Client: The target is a pyruvate/ketoisovalerate oxidoreductase catalytic domain-containing protein from Bacillota.

Target sequence: MLEMRIHGRGGQGVVTLAELLAKTALKAGQEAQTLPFFGVERRGAAVKAAVRFDSRPIKVRSLSYQPDILVLMHENLLSIGLDDGYAPDAFIVANGENPLPVSQKHWLVDAVGIAVRNDLVYGGEPFINVPMLGALSRILDLPFSLVEETIQEQWSGPKAVPNIAAAKEAYEAVRQIEGGGSHA

Starting minibinder sequence: MRLIRFDNYIEIVEFAEAEVRAEIERHGGDAEAALRAIPDTRFIDSSGRYYRLAFEDGWIVVEPASPDQ

The predicted pose of the binder on its target:
Amino acid sequence: MLEMRIHGRGGQGVVTLAELLAKTALKAGQEAQTLPFFGVERRGAAVKAAVRFDSRPIKVRSLSYQPDILVLMHENLLSIGLDDGYAPDAFIVANGENPLPVSQKHWLVDAVGIAVRNDLVYGGEPFINVPMLGALSRILDLPFSLVEETIQEQWSGPKAVPNIAAAKEAYEAVRQIEGGGSHA
Amino acid sequence: MRLIRFDNYIEIVEFAEAEVRAEIERHGGDAEAALRAIPDTRFIDSSGRYYRLAFEDGWIVVEPASPDQ
Repeated sequence: MLEMRIHGRGGQGVVTLAELLAKTALKAGQEAQTLPFFGVERRGAAVKAAVRFDSRPIKVRSLSYQPDILVLMHENLLSIGLDDGYAPDAFIVANGENPLPVSQKHWLVDAVGIAVRNDLVYGGEPFINVPMLGALSRILDLPFSLVEETIQEQWSGPKAVPNIAAAKEAYEAVRQIEGGGSHA
Repeated sequence: MRLIRFDNYIEIVEFAEAEVRAEIERHGGDAEAALRAIPDTRFIDSSGRYYRLAFEDGWIVVEPASPDQ
């Protein structure tokens, strides 16, 4: 079983991301589960989601205390994300352009830039959930055709077009950063 | 008990998130007190699946439910 925990704040589309990613994995023949949860962090309301993947039915329905993958909707959630706990070999996926100051392996994608370039800005707010869906789908080896199907089911007609383009740009742009502190 | 219908699970959780956030704020960050202040609610998606709010280990979660529980 592969376990992911997504960190965000209210209105950042954490739950949308979690659900669309799970649907994409289900289309690929995997079992998948989402568990969104709400509470308070040190600086206000927090939104998190557990997402689990397996080849077999998932019987776990607990909160995510030791994820294998830590997802940060913004790089400024790094300290909060690390404080909540993670598995020994966990890696990080973050919305951002610059390598994180961490020893863990991590992936980066500029989800804000992608959202802006694809006209996914509403009320001055870039919608980064779909770019992050594209990036995470690449990392999980999910075929982009299934990401496209998932998006078409969520947004009908013309609304699907910019979301598919943003997901594809992110799918192609996400890049891995090796962890710091490499030793011989 | 409130029964609220949505087209899909994403809409259910986005609505729940907004209401829960507002209620936690009214209770000074006390999530358990906030949940008690929210009317007993069942959400239903277009597939006929039911969901409810519950309290787990300091957090409010959206979980599967029956129509009567």

Consultant: Every structure and binding change here is a computational prediction, not a measurement.

Client: What does the binder mutation I10K do?

Consultant: It is predicted to diminish binding. Ile10, in the binder's first helix, rests against the target's Thr16, Glu19 and Leu20. With lysine there, the binder cannot be placed reliably. A positive charge near Glu19 might look attractive, but this patch seems to prefer a compact, nonpolar side chain. The starting design remains the template, the best design so far, on which each mutation is made.

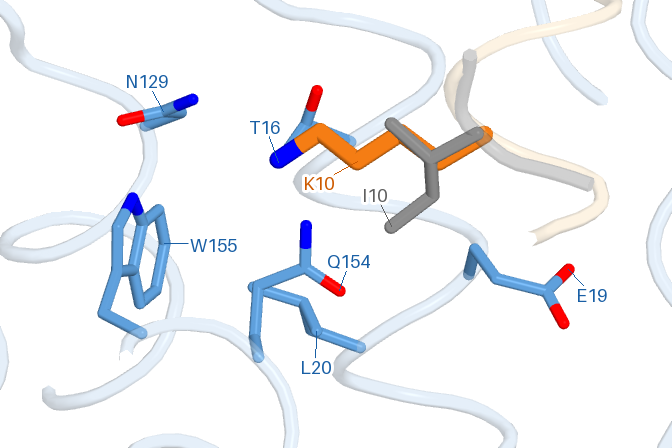
I10K laid onto the earlier design's pose, with the old side chain gray, the new one orange and target residues, including Thr16, Glu19 and Leu20, blue. In every panel, a dashed line is a polar contact in that particular model; the text follows the consensus of the predictions, so the two can differ.

Client: What about D7K, in a binder loop?

Consultant: Predicted binding is essentially unchanged. Neither aspartate nor lysine keeps up any contact with the target, which probably explains why reversing the charge matters so little. The template keeps Asp7.

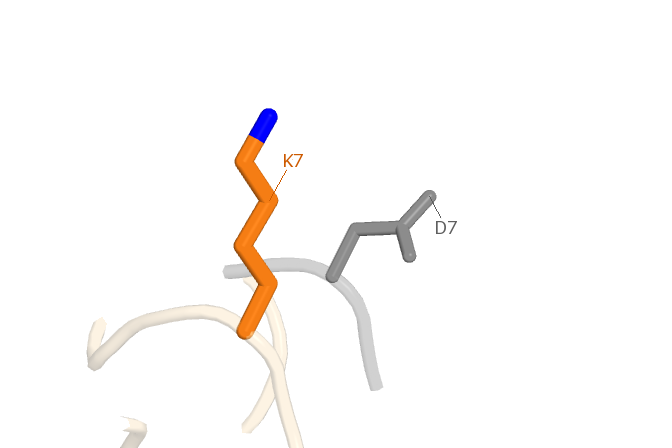
D7K, with no target residue near enough to be drawn.

Client: How does E17D fare in the first helix?

Consultant: It is a far poorer predicted binder. The binder's Glu17 hydrogen-bonds to the backbone of target Gly11 and lies against Phe38 and Val47, whereas the aspartate variant has no dependable placement. Aspartate keeps the charge but is one methylene shorter, so reach is likely what matters. Glu17 stays.

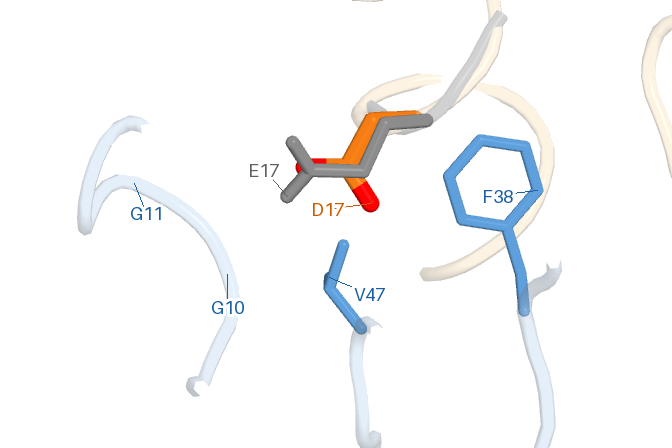
E17D laid onto the earlier design's pose, beside target Gly10, Gly11, Phe38 and Val47.

Client: And V13L, in the same helix?

Consultant: That mutation is predicted to boost binding. Leucine meets the same target residues as valine, Val15 and Pro36, and its extra carbon may fill this nonpolar spot better. Elsewhere, binder Ile24 gains contact with target Val40, while binder Tyr9, Glu56 and Val62 lose theirs with Pro36, Leu63 and Phe38, respectively. Leu13 enters the template.

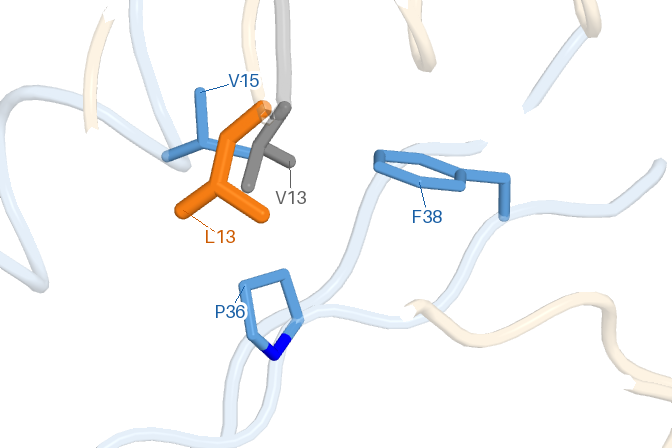
V13L beside target Val15, Pro36 and Phe38.

Client: What happens with E63R, in the binder's fourth strand?

Consultant: Predicted binding is improved. Glutamate has no lasting target contact, but arginine lies against the target's Leu35 and hydrogen-bonds to the backbone of its Arg61. This brings two positive charges close together, a cost the new contacts apparently outweigh. Arg63 is carried forward.

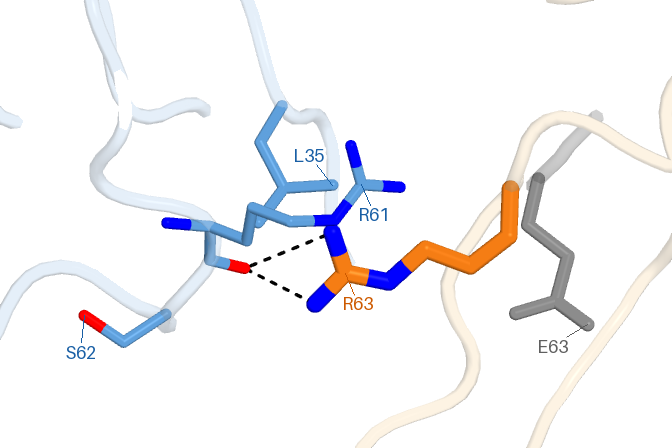
E63R with target Leu35, Arg61 and Ser62.

Client: What does L13A do to that template?

Consultant: It is predicted to diminish binding greatly. In this template, binder Leu13 touches the target's Val15, Glu19 and Pro36. With alanine, no convincing bound arrangement emerges. A lone methyl group probably leaves a gap where leucine fills the space between helix and target, so Leu13 is retained.

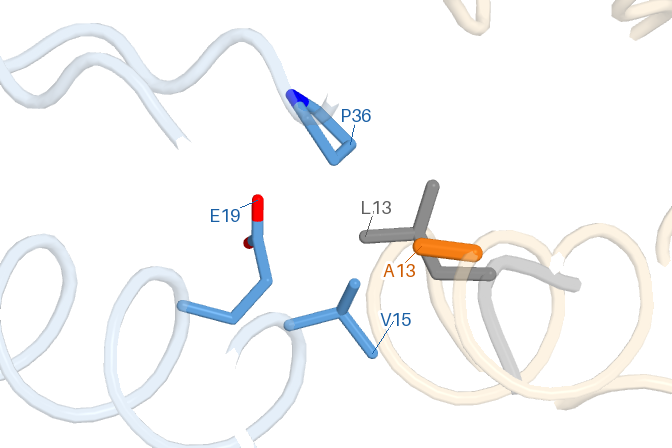
L13A laid onto the earlier design's pose, near target Val15, Glu19 and Pro36.

Client: How about D57P, in the loop before the fourth strand?

Consultant: Predicted binding is sharply reduced. The binder's Asp57 hydrogen-bonds to target Tyr65, and the proline variant's position on the target is uncertain. Proline's side chain cannot make that bond, and its ring restricts the backbone, which might distort the way into the strand. This trial alone cannot separate those effects. Asp57 stays.

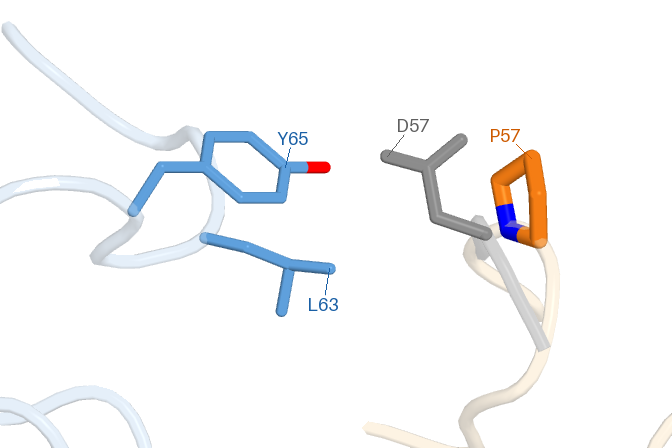
D57P near target Leu63 and Tyr65.

Client: And V61M, within that strand?

Consultant: The variant is a much poorer predicted binder. Binder Val61 sits against the target's Leu35 and Phe37, and methionine keeps both while reaching Leu63. Binder Asp57 also picks up Leu63, but Leu13 loses target Glu19 and Ile60 loses its packing against target Phe38. The longer side chain may push the binder out of its close fit. The mutation is dropped.

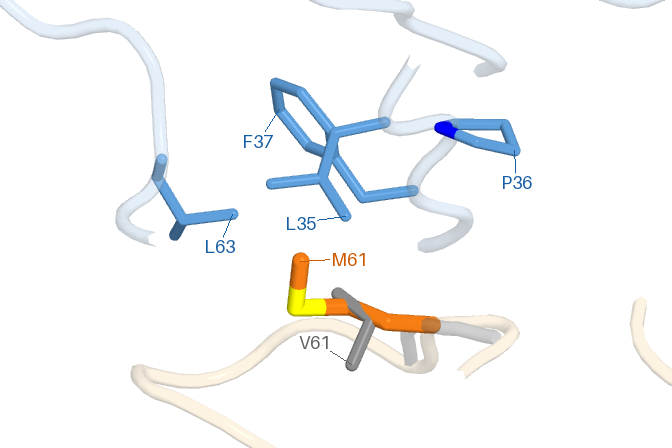
V61M among target Leu35, Pro36, Phe37 and Leu63.

Client: What comes of I24Q, in the first helix?

Consultant: It is predicted to diminish binding substantially. Binder Ile24 covers target Gly39 and Val40, while glutamine retains only Gly39. Again, binder Asp57 gains target Leu63 and binder Leu13 loses Glu19. A polar amide is plausibly a poor substitute for a branched hydrocarbon on this surface. The template keeps Ile24.

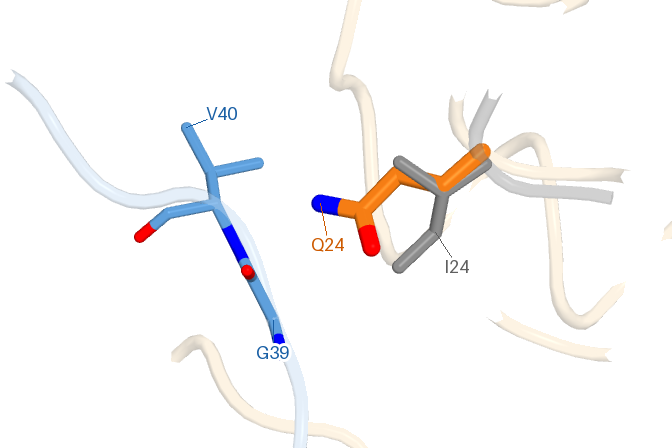
I24Q next to target Gly39 and Val40.

Client: What does V61T do?

Consultant: It gives a better predicted binder. Threonine is about the size of valine and still touches target Phe37, but it adds a hydrogen bond to the backbone of Pro36. Binder Val62 also gains contact with Pro36, while binder Trp59 and Arg63 lose target Leu63 and Leu35, respectively. Taken with methionine, this suggests the site suits a small side chain, especially one whose hydroxyl finds a partner. Thr61 joins the template.

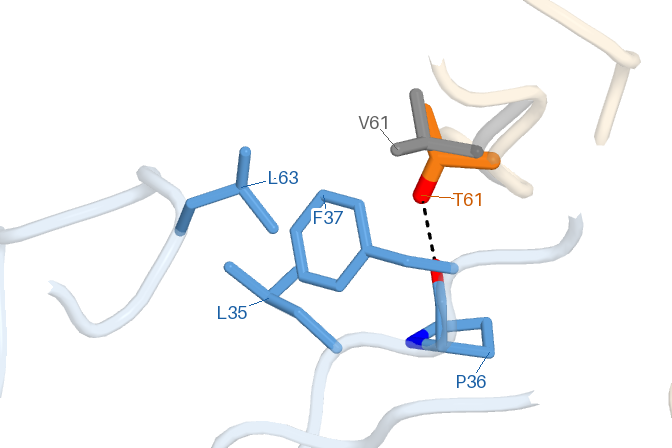
V61T with target Leu35, Pro36, Phe37 and Leu63.

Client: How does W59V fare, on the same strand?

Consultant: Predicted binding is greatly reduced. The binder's Trp59 spreads across the target's Phe37, Phe38, Gly39, Glu41, Ala46 and Lys48, whereas valine reaches only Phe37 and Leu63. Binder Ile24 also loses Gly39, and Thr61 loses its hydrogen bond. New contacts, from binder Asp57 to target Leu63 and from binder Thr61 and Arg63 to target Leu35, apparently cannot replace the broad indole ring. Trp59 stays.

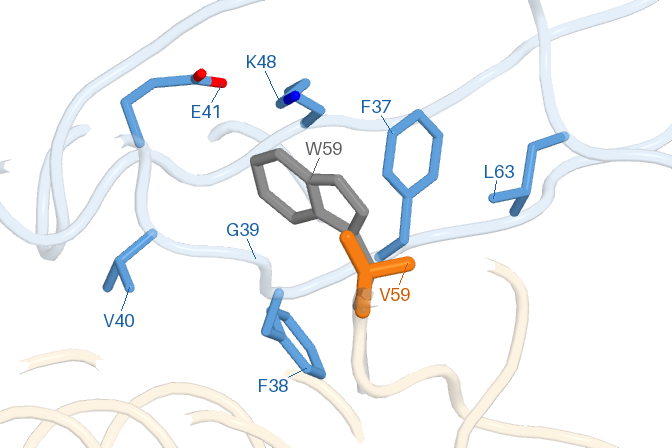
W59V beside target Phe37, Phe38, Gly39, Glu41, Lys48 and Leu63.

Client: What about I10K on the current template?

Consultant: Here it makes a far poorer predicted binder. Ile10's contacts with target Thr16, Glu19 and Leu20 disappear, and the binder sits differently, with Lys10 forming a salt bridge to target Asp68. That bridge belongs to another arrangement, so it is no evidence that lysine suits the original patch. Ile10 is kept.

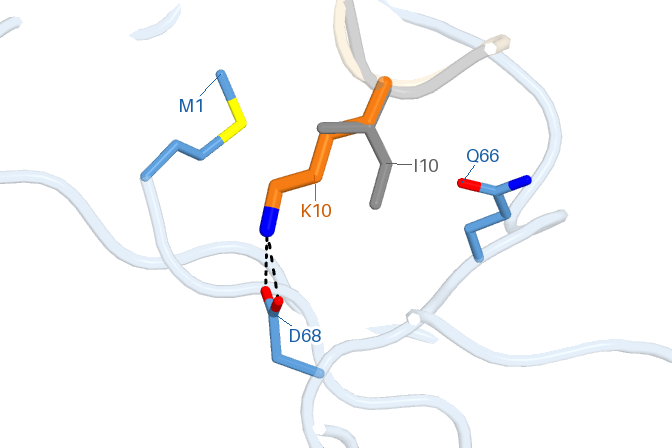
I10K with the old binder laid onto the new pose, near target Met1, Gln66 and Asp68.

Client: And R21L, in the first helix?

Consultant: This mutation is predicted to boost binding. Binder Arg21 touches target Gly10 and Ala45, while leucine touches only Ala45, so the contacts alone don't explain the gain. Possibly a shorter, uncharged side chain is easier to settle against these small residues, which offer arginine no opposite charge. Leu21 goes into the template.

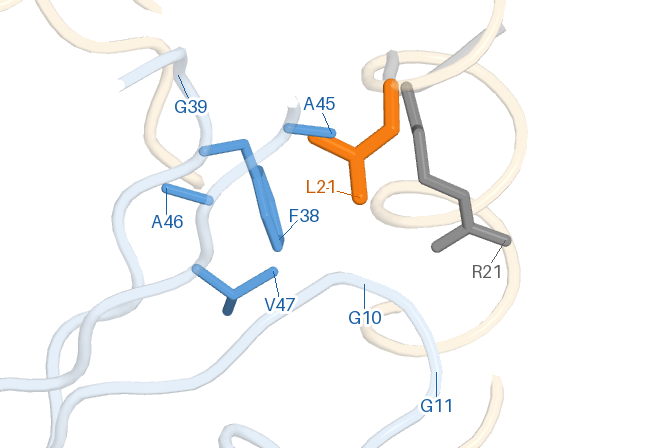
R21L with nearby target residues, including Gly10, Gly11, Ala45 and Val47.

Client: What is the outcome of L13F?

Consultant: Predicted binding is strongly reduced. Phenylalanine contacts target Val15 and Pro36 just as leucine does, so the partners give no explanation. Since leucine also beats alanine and valine, I infer a space of limited size and shape that a rigid aromatic ring fits badly. The binder keeps Leu13.

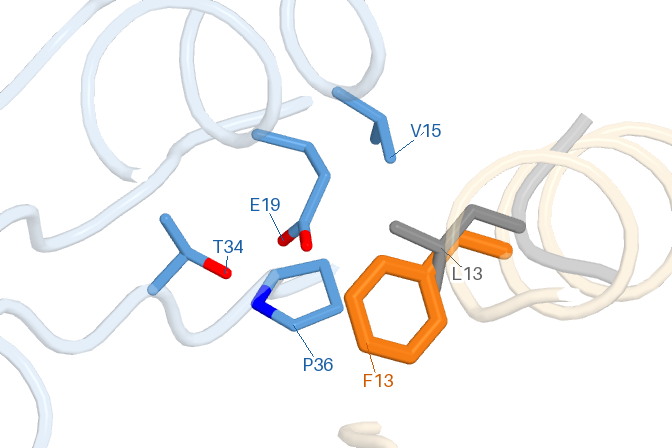
L13F beside target Val15, Glu19, Thr34 and Pro36.

Client: How about I10F?

Consultant: It is predicted to diminish binding severely. Phenylalanine keeps target Thr16 and Glu19 but loses Leu20. Binder Glu17 loses its hydrogen bond to Gly11, and binder Val62 leaves Pro36. Meanwhile, binder Leu21 and Ile24 gain target Val47 and Phe38, respectively, and binder Arg63's charge no longer lies near target Arg61. Such scattered changes suggest that the ring shifts the whole binder. Ile10 remains.

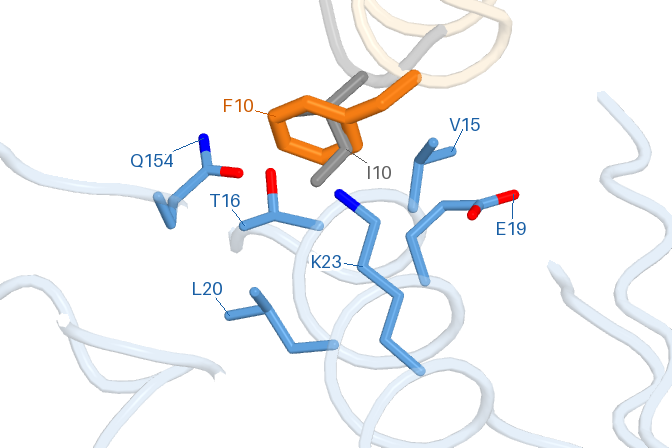
I10F among target Val15, Thr16, Glu19, Leu20, Lys23 and Gln154.

Client: What does W59I do?

Consultant: The result is a much poorer predicted binder. Like valine, isoleucine trades tryptophan's wide footprint for target Phe37 and Leu63 alone. Binder Ile24 again loses Gly39, although Leu21 gains target Val47. Being hydrophobic seems insufficient here without a large, flat surface, and the template retains Trp59.

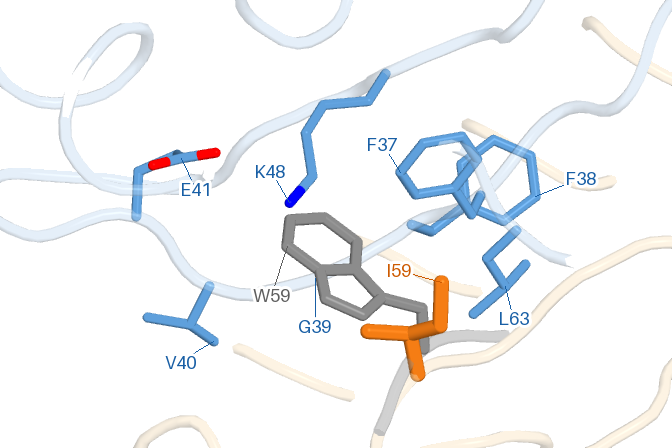
W59I beside target Phe37, Phe38, Gly39, Glu41, Lys48 and Leu63.

Client: And D57L, in the loop?

Consultant: Predicted binding is about the same. Binder Asp57's hydrogen bond to target Tyr65 gives way to a glancing touch from leucine. The bond therefore looks dispensable, and proline's large penalty more likely comes from its effect on the backbone. With no clear gain, Asp57 stays.

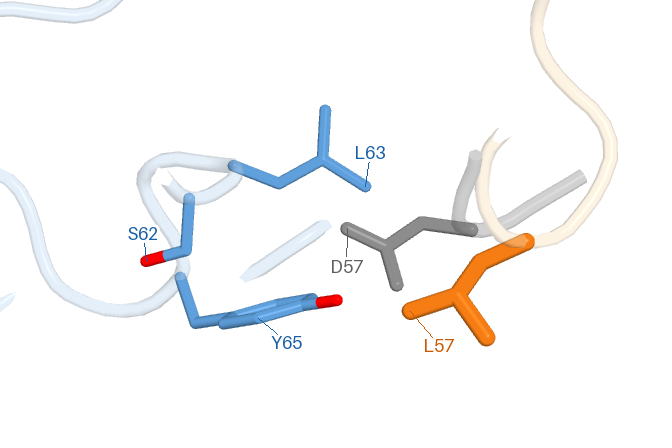
D57L near target Ser62, Leu63 and Tyr65.

Client: Which design is best overall?

Consultant: The one carrying V13L, R21L, V61T and E63R. It is a far better predicted binder than the starting design, and its interface is modelled with confidence.

Final sequence: MRLIRFDNYIEILEFAEAEVLAEIERHGGDAEAALRAIPDTRFIDSSGRYYRLAFEDGWITVRPASPDQ

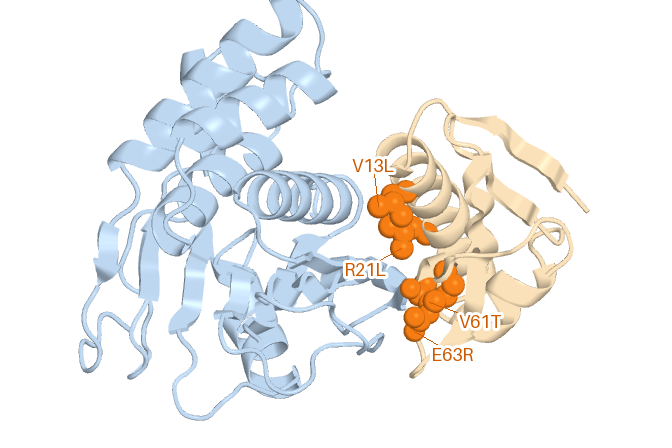
The final complex, with the target pale blue, the binder pale orange and the side chains changed by V13L, R21L, V61T and E63R as orange spheres.

Client: So what does this target want from a binder?

Consultant: The predictions favor a helix and a strand that meet around the target's Pro36 to Gly39 stretch. On the binder's helix, they favor branched, nonpolar side chains: Ile10 against target Thr16, Glu19 and Leu20, Leu13 against Val15 and Pro36, Leu21 against Ala45, and Ile24 against Gly39. Position 17 appears to need glutamate's length to reach the target's Gly11 backbone. Binder Glu14 bonds to target Thr16 and binder Val20 touches Phe38, though no trial tests either.

On the binder's strand, they favor the broad ring of Trp59 over target Phe37 and its neighbors, along with hydrogen bonds to the target's backbone: Thr61 to Pro36, and Arg63 to Arg61. Binder Ile60 pairs backbone to backbone with target Phe38.

The predictions disfavor lysine or phenylalanine at binder position 10, alanine or phenylalanine at 13, aspartate at 17, glutamine at 24, proline at 57, smaller aliphatic residues at 59 and methionine at 61. The loops tolerate lysine at 7 and leucine at 57, but across the main interface, predicted binding seems to depend on closely matched size and shape.